# Fitting a minibinder to an Abi family protein

How can a small helical protein grip a surface that is oily in the middle and polar at the rim? This site offers leucine, valine, isoleucine and phenylalanine on its helices, bordered by asparagines, serines and exposed backbone. A binder has to cover the hydrocarbon while leaving the polar groups with partners or water.

The target is an Abi family protein from Prevotellaceae, possibly a single domain of it: MNHFKETYTNQYPPSWMLTEILPFGVITNVYSNIKNKKIKKCIAQSFGLQVAPFESWLTIITVTRNSCCHHARVWNRVFSIRATMPIRMSRPWITLPTDPLKVYFDMCIIKYFLDIISPNNDMLDKMNRLFATFPEVDKAALGFPSGWENEPLWQ

The starting design is a 71-residue minibinder: MKELIEKLIELSLRYGLITEKMAEKIRKNRDLGTEGAVRAIVILLKELAENSTSLTEEQKKEILEVVKKLN

Co-folded model of the target and the binder:
């Protein structure tokens, strides 16, 4: 328990992740003011999503971005917002069962969006460095399924 | 890069594709200075321009030429 706390004292999201997700703020702010449903659909389709999942996932990223301003946001948090799931994925995603209220799923959403706006992102490398620095971290407790490294999203 | 992004924003505003309020938010995103910030702006303005019913074909083409240079 005590080593678990020490391992998870770092704020979630890490500062490098916060920097990477800042650009989604403009998409969220402009998108919420668009009245034309066809335009909203076309923007969501640029991310390979229907409008409802797209809005839901933008909300989750906004919550993640705002977490740096609240002391209660740590790696072991259970999210209170459940993502609206798309019916079909047109881009690389995950196939293994996951708890959508755990940090792993939040990271999956971020990686999915980063692959579109920052296609040369180093998120996987930074995650791997973090876990190498803290080898005692129980990834399963954070929602990482066995074999997650082989998922299409993370390849 | 900054010059092309500002040209894209200015054309979008001039032709009524975006409001002053939208332009303000887009400029704040531009000021981040990262590839991700630029690409977010490009995706957003590209989709708005391509699907606009208020732009002339010439206006649309002018905006999309700037988008192409930013890719």
């Amino acid at each position: 328990m005590n080593h678990f706390k020490e391992t998870y004292t770092n704020q979630y999201p890490p500062s490098w992740m916060l920097t990477e997700i800042l650009p989604f703020g403009v998409i969220t702010n402009v998108y919420s003011n668009i009245k034309n449903k066809k335009i909203k659909k076309c923007i969501a389709q640029s991310f390979g999503l229907q409008v409802a999942p797209f809005e839901s996932w933008l909300t989750i990223i906004t919550v993640t971005r705002n977490s740096c301003c609240h002391h209660a946001r740590v790696w072991n948090r259970v999210f209170s917002i459940r993502a609206t799931m798309p019916i079909r994925m047109s881009r690389p995603w995950i196939t293994l069962p996951t708890d959508p209220l755990k940090v792993y799923f939040d990271m999956c959403i971020i990686k999915y969006f980063l692959d579109i706006i920052s296609p040369n992102n180093d998120m996987l490398d930074k995650m791997n460095r973090l876990f190498a620095t803290f080898p005692e971290v129980d990834k399963a407790a954070l929602g990482f399924p066995s074999g997650w490294e082989n998922e299409p999203l993370w390849q | 890069m900054k010059e092309l992004i500002e040209k894209l924003i200015e054309l979008s505003l001039r032709y009524g594709l975006i409001t002053e309020k939208m332009a303000e938010k887009i400029r704040k995103n531009r000021d981040l200075g990262t590839e991700g910030a630029v690409r977010a702006i490009v995706i957003l303005l590209k989709e708005l321009a391509e699907n606009s019913t208020s732009l002339t074909e010439e206006q649309k083409k002018e905006i999309l030429e700037v988008v192409k240079k930013l890719n």

All structures and changes in binding here come from computation, not measurement. Every edit is to the binder, and each variant is compared with the current lead, initially the starting design.

## 1. Position 37

Problem: What happens when Ala37 to Ser adds a hydroxyl to helix 3?

Solution: The edit is computed to be unfavorable. Ala37 grazes the target's Pro23, while the serine variant cannot be placed reliably. A hydroxyl may be poorly satisfied beside that nonpolar ring.

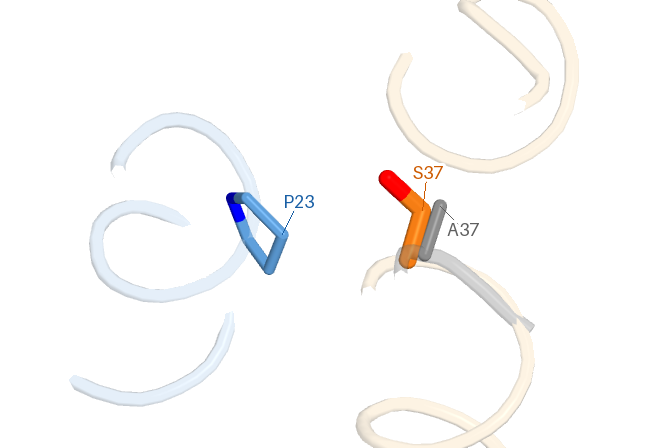
Ala37 to Ser near target Pro23, with the old side chain gray, the new one orange and target residues blue. Each close-up shows one of several predicted models, with close polar atoms joined by dashes; the text counts only contacts that most of the models share.

## 2. Position 39

Problem: How does Arg39 to Lys, which keeps the positive charge in helix 3, fare?

Solution: It is predicted to bind far worse. Arg39 hydrogen-bonds to the backbone of the target's Ile116 and rests against its Ile117 and Pro119. Lysine yields no dependable model of the complex, suggesting that the placement of a hydrogen-bonding group matters more than charge.

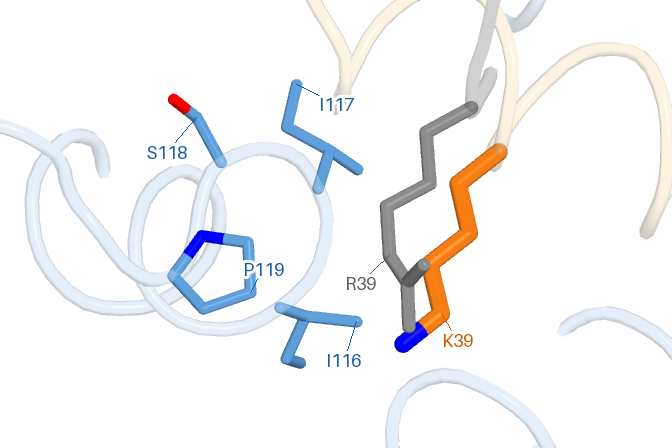
Arg39 to Lys beside target Ile116, Ile117, Ser118 and Pro119.

## 3. Position 39

Problem: What about Arg39 to Ile, a branched hydrocarbon?

Solution: Predicted binding is sharply reduced, and the binder's placement becomes uncertain. Isoleucine might suit the target's Ile117, but its side chain cannot replace arginine's hydrogen bond to the backbone.

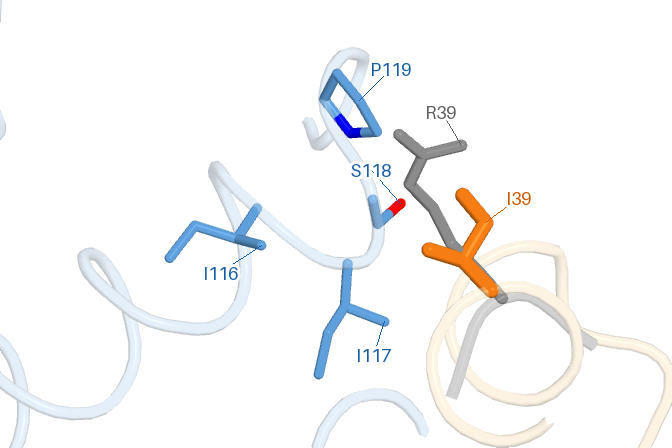
Arg39 to Ile beside target Ile116, Ile117, Ser118 and Pro119.

## 4. Position 39

Problem: And Arg39 to Trp, a broad aromatic ring?

Solution: This is computed to be strongly unfavorable, again without a trustworthy pose. Tryptophan has an NH donor, but its rigid ring probably cannot present it to the target backbone as arginine does.

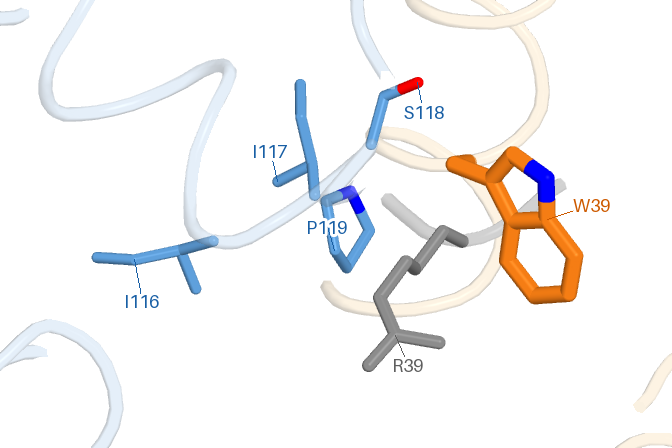
Arg39 to Trp beside target Ile116, Ile117, Ser118 and Pro119.

## 5. Position 26

Problem: What does Ile26 to Arg do in helix 2?

Solution: Predicted binding is about unchanged, so the current lead stays. Isoleucine lies against the target's Val26, which arginine only brushes. The binder shifts: its Lys25, Asn29 and Leu32 lose contacts, while its Arg39 and Ala40 reach the target's Pro23, and Ala40 also meets target Val26. These gains and losses may cancel.

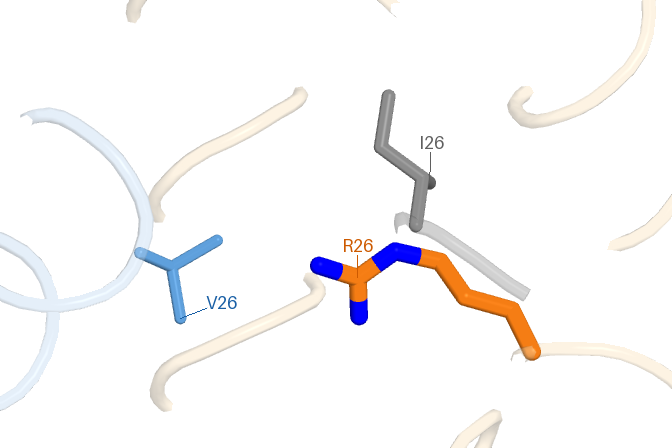
Ile26 to Arg near target Val26, with the old binder laid onto the new pose.

## 6. Position 36

Problem: Gly36 to Ala adds a methyl group to helix 3. What follows?

Solution: It is predicted to diminish binding greatly. Glycine sits lightly against the target's Pro23, Ile117 and Ser118, and with alanine no convincing complex emerges. Alanine ordinarily suits a helix better, so lack of room is the likely cause.

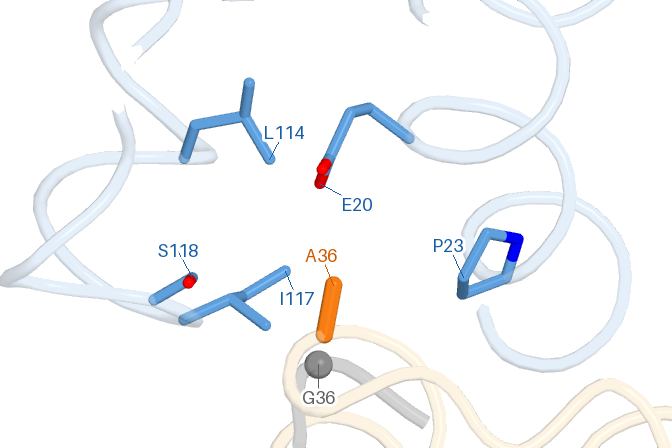
Gly36 to Ala among target Pro23, Ile117 and Ser118.

## 7. Position 43

Problem: Ile43 to Val removes a carbon from helix 3. How much does that matter?

Solution: The variant is predicted to bind much worse. The binder's Ile43 presses against the target's Phe47, whereas the valine variant has no reliable placement. The shorter side chain may leave a gap in the hydrophobic center.

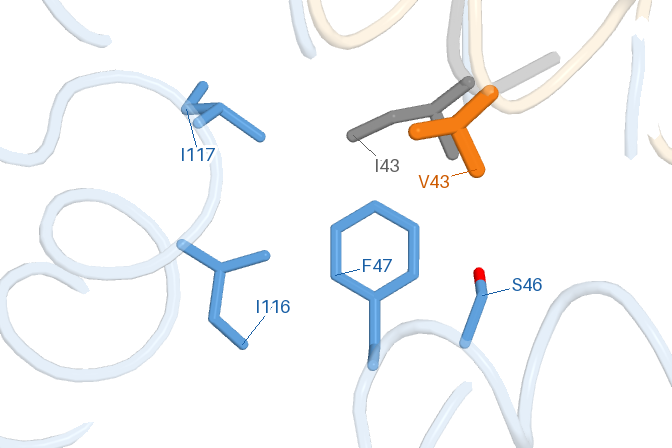
Ile43 to Val near target Ser46, Phe47, Ile116 and Ile117.

## 8. Position 39

Problem: What comes of Arg39 to Asn, a short, neutral amide?

Solution: The edit is computed to be favorable, and this variant becomes the current lead. Asparagine gives up arginine's contacts with the target's Ile116 and Pro119, but stays against target Ile117 and hydrogen-bonds to its backbone. Arginine and asparagine both offer a flat hydrogen-bonding group that reaches the backbone, which lysine, isoleucine and tryptophan apparently cannot match. The shorter amide may also lose less freedom on binding.

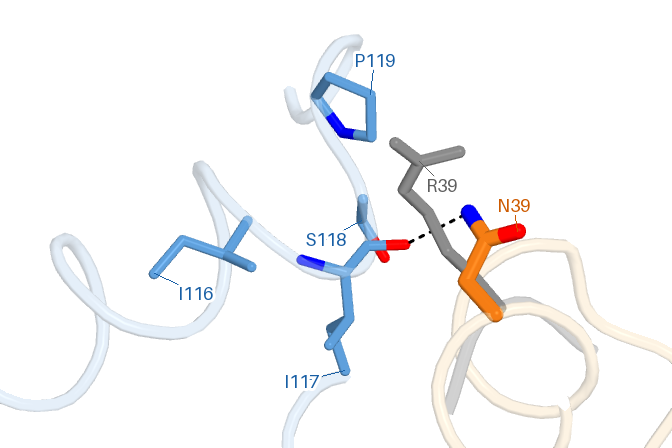
Arg39 to Asn beside target Ile116, Ile117, Ser118 and Pro119.

## 9. Position 48

Problem: How does Leu48 to Met, an unbranched replacement in helix 3, compare?

Solution: Predicted binding is improved, making this the current lead. Leucine touches the target's Ile34 and Ile39, while methionine keeps only Ile34. The contacts do not explain the gain, though a flexible chain may settle with less strain.

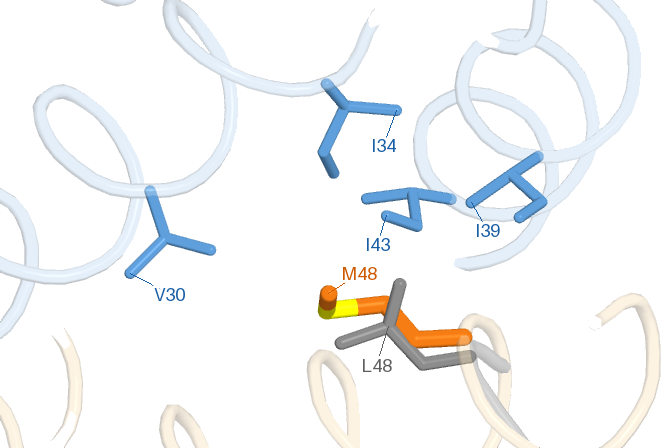
Leu48 to Met near target Val30, Ile34, Ile39 and Ile43.

## 10. Position 28

Problem: What is the effect of Lys28 to Ala in helix 2?

Solution: It is predicted to diminish binding sharply. Neither residue has a lasting contact with the target, yet the binder's Leu44 loses its hold on target Val26 and Ile27. The effect seems indirect, perhaps through the seating of the helices.

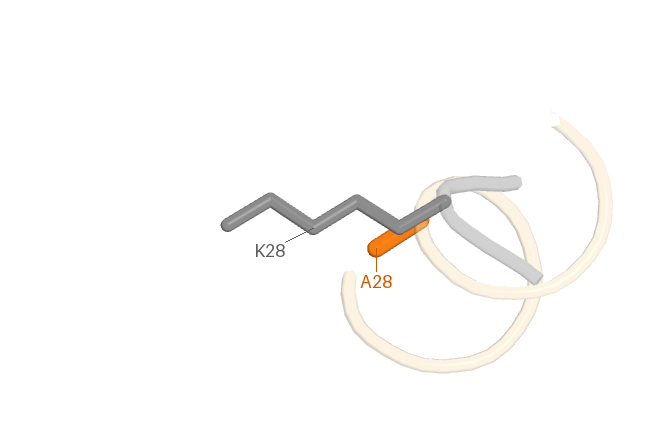
Lys28 to Ala, with no target residue close enough to be drawn.

## 11. Position 22

Problem: Met22 to Gln puts a polar group of similar length in helix 2. What results?

Solution: Predicted binding is greatly reduced. Methionine leans on the target's Asn33, but glutamine finds no consistent partner. The binder moves, parting its Lys25 from target Asn29 and its Ile26 from target Val26 and Val30. Methionine's nonpolar chain may help hold helix 2 in position.

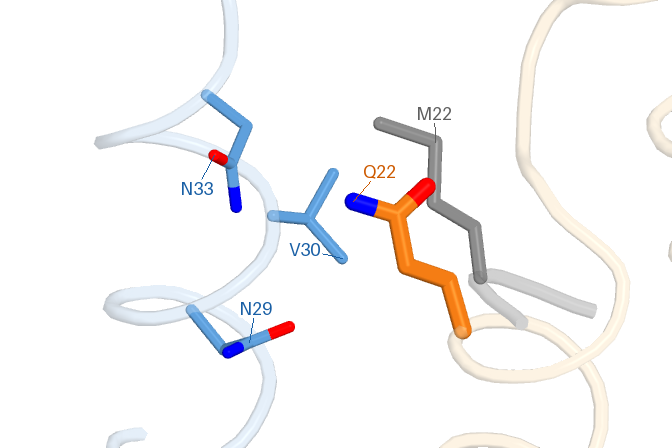
Met22 to Gln near target Asn29, Val30 and Asn33.

## 12. Positions 26, 53 and 70

Problem: What happens when Ile26 to Phe in helix 2, Thr53 to Asp in a loop and Leu70 to Ala in helix 4 come together?

Solution: The combination is predicted to boost binding, and the current lead now carries all three. Phenylalanine covers the target's Val26 and Val30, as isoleucine did. Aspartate, a good acceptor, turns threonine's faint contact with target Asn36 into a hydrogen bond. Position 70 stays clear of the target before and after.

Elsewhere, the binder's Glu35 settles against target Ser118 and Pro119 and hydrogen-bonds to target Asn120, while the binder's Leu44 leaves target Val26. The new polar contacts may help, but no single edit can be credited.

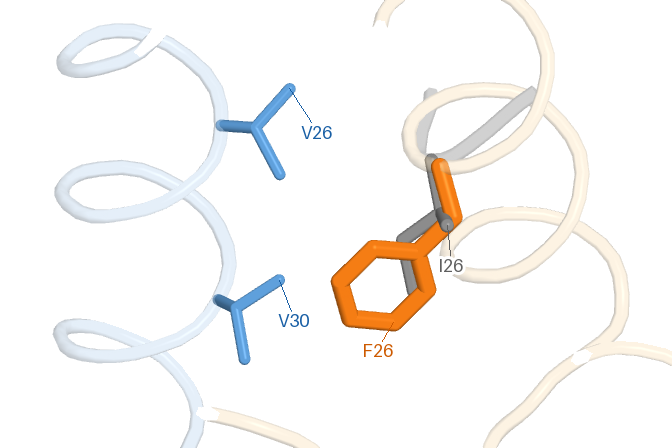
Ile26 to Phe beside target Val26 and Val30.

## 13. Positions 34, 36 and 39

Problem: How does the binder respond to Thr34 to Leu in a loop, with Gly36 to Tyr and Asn39 to Leu in helix 3?

Solution: It is predicted to bind far worse, with no credible pose. In the current lead, Thr34 skims the target's Pro23, Gly36's backbone hydrogen-bonds to target Ser118, and Asn39 bonds to the backbone of target Ile117. Tyrosine probably crowds the site, and leucine cannot replace the amide's bond, but the edits' effects cannot be separated.

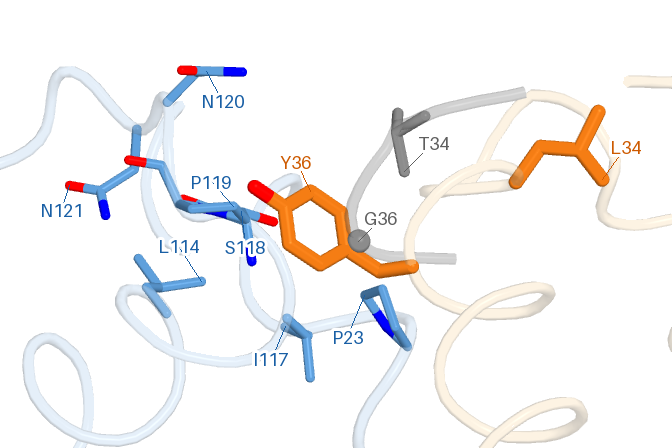
Gly36 to Tyr and Thr34 to Leu near target Pro23, Ile117 and Ser118, with the variant laid onto the earlier design's pose.

## 14. Position 25

Problem: What does Lys25 to Ala change in helix 2?

Solution: Predicted binding is essentially unchanged, and the edit is not kept. Lysine lies along the target's Asn29 and hydrogen-bonds to it; alanine just skims target Val26, Asn29 and Val30. The binder's Glu35 loses some contact too. In possible compensation, its Met22 reaches target Val30 and Asn33, and its Asn29 bonds to the backbone of target Pro23.

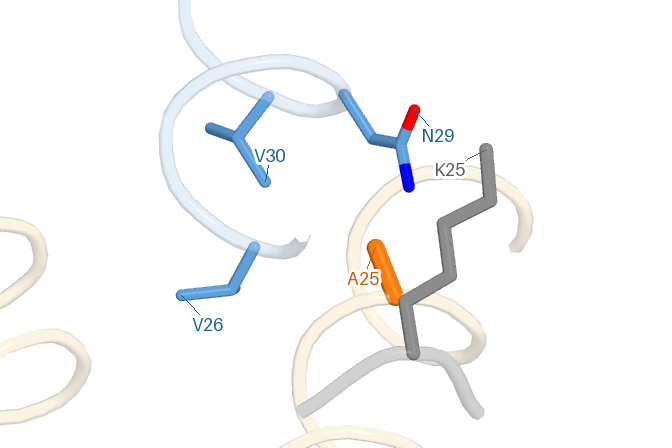
Lys25 to Ala near target Val26, Asn29 and Val30.

## 15. Position 17

Problem: What follows from Leu17 to Ala, in a loop?

Solution: The edit is computed to be highly unfavorable, leaving the binder's position uncertain. Leu17 has no persistent target contact, so the interface offers no explanation. It may support the binder's own fold.

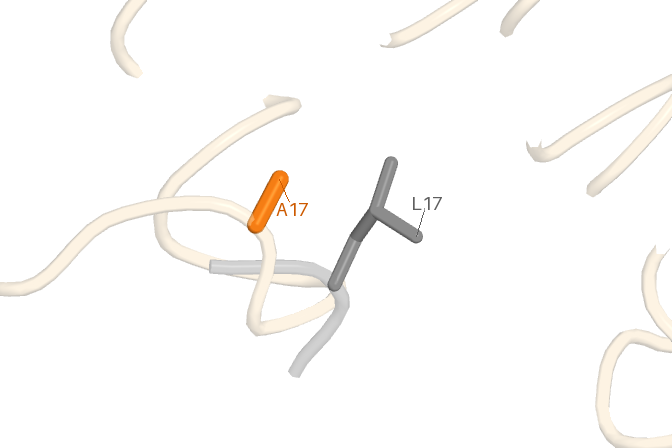
Leu17 to Ala, with the variant laid onto the earlier design's pose and no target residue close enough to be drawn.

## 16. Position 24

Problem: Glu24 to Lys reverses a charge on helix 2. With what result?

Solution: The variant is predicted to bind about equally well, and the current lead stands. Neither side chain engages the target steadily, so both probably face water.

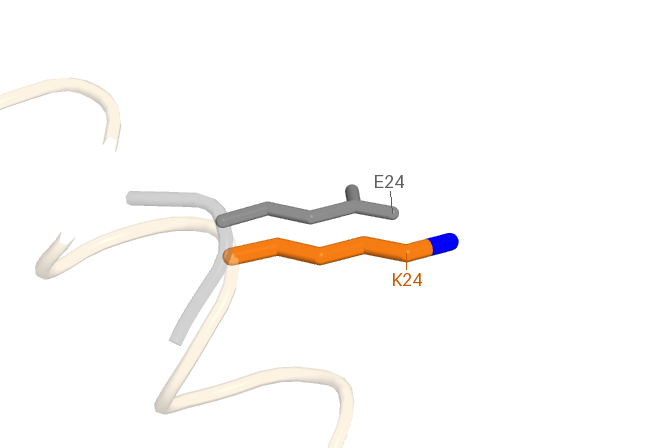
Glu24 to Lys, with no target residue close enough to be drawn.

## 17. Position 36

Problem: What does Gly36 to Trp do in helix 3?

Solution: Predicted binding is severely reduced, and the complex cannot be modelled with confidence. Glycine lets the binder's backbone approach and hydrogen-bond to the target's Ser118. Tryptophan, like alanine, presumably obstructs that approach.

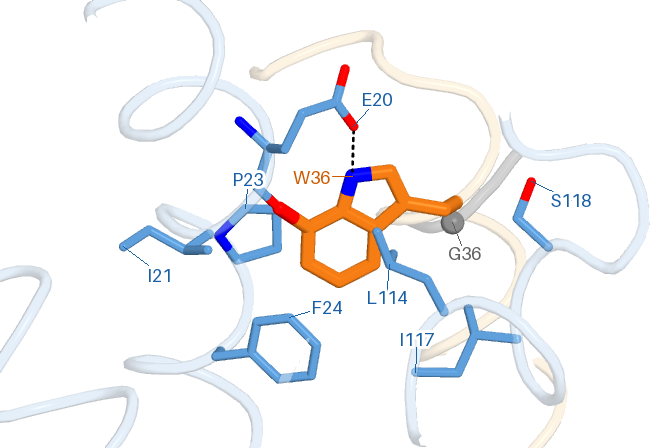
Gly36 to Trp among target Pro23, Leu114, Ile117 and Ser118.

## 18. Position 25

Problem: How does Lys25 to Glu, a charge reversal in helix 2, turn out?

Solution: It is computed to be roughly neutral and is not carried forward. Glutamate keeps lysine's contact and hydrogen bond with the target's Asn29, whose amide can both donate and accept. The binder's Glu35 lets go of the target, while its Met22 meets target Asn33 and Ile34 and its Asn29 bonds to the backbone of target Pro23. Since alanine is also tolerated, position 25 seems undemanding.

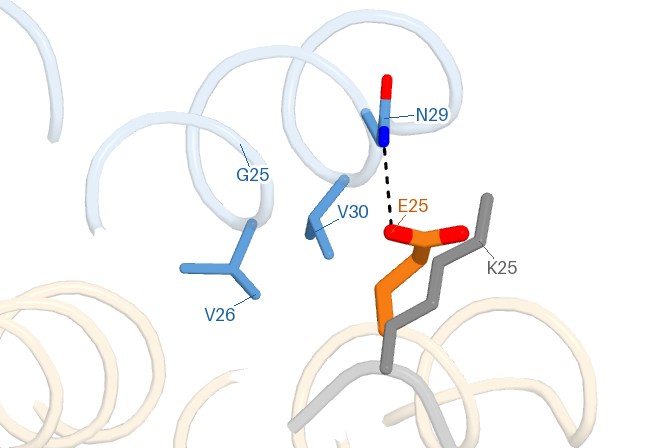
Lys25 to Glu near target Val26, Asn29 and Val30.

## What this target wants from a binder

The best design is variant 12, which carries Ile26 to Phe, Arg39 to Asn, Leu48 to Met, Thr53 to Asp and Leu70 to Ala. It has a confidently modelled interface and is predicted to bind far better than the start.

Its sequence is: MKELIEKLIELSLRYGLITEKMAEKFRKNRDLGTEGAVNAIVILLKEMAENSDSLTEEQKKEILEVVKKAN

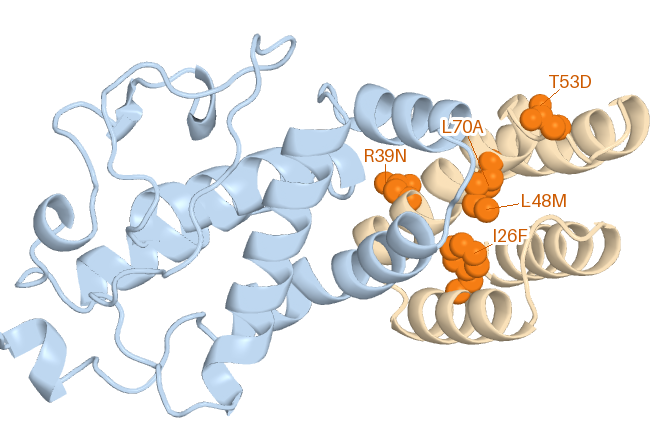
The final complex, with the target pale blue, the binder pale orange and side chains that differ from the start as orange spheres.

The predictions favor a hydrophobic center built on helices 2 and 3. The binder's Ile43 meets target Phe47, its Leu44 covers target Ile27, Val30 and Ile43, and its Met48 rests on target Ile34. Its Phe26 spans target Val26 and Val30, while small alanines at binder positions 37 and 40 fit against target Pro23 and Ile27.

At the rim, they favor precise hydrogen bonding. Glycine at binder position 36 lets the backbone reach target Ser118, and asparagine at 39 reaches the backbone of target Ile117. The binder's Glu35 and Asp53 pair with target Asn120 and Asn36, though their individual value is untested. Binder positions 24 and 25 accept either charge.

The predictions argue against adding a side chain at binder position 36, serine at 37, shortening Ile43, or lysine and hydrophobic residues at 39. They also favor keeping the binder's Leu17, Met22 and Lys28, which appear to matter despite having little or no direct contact with the target.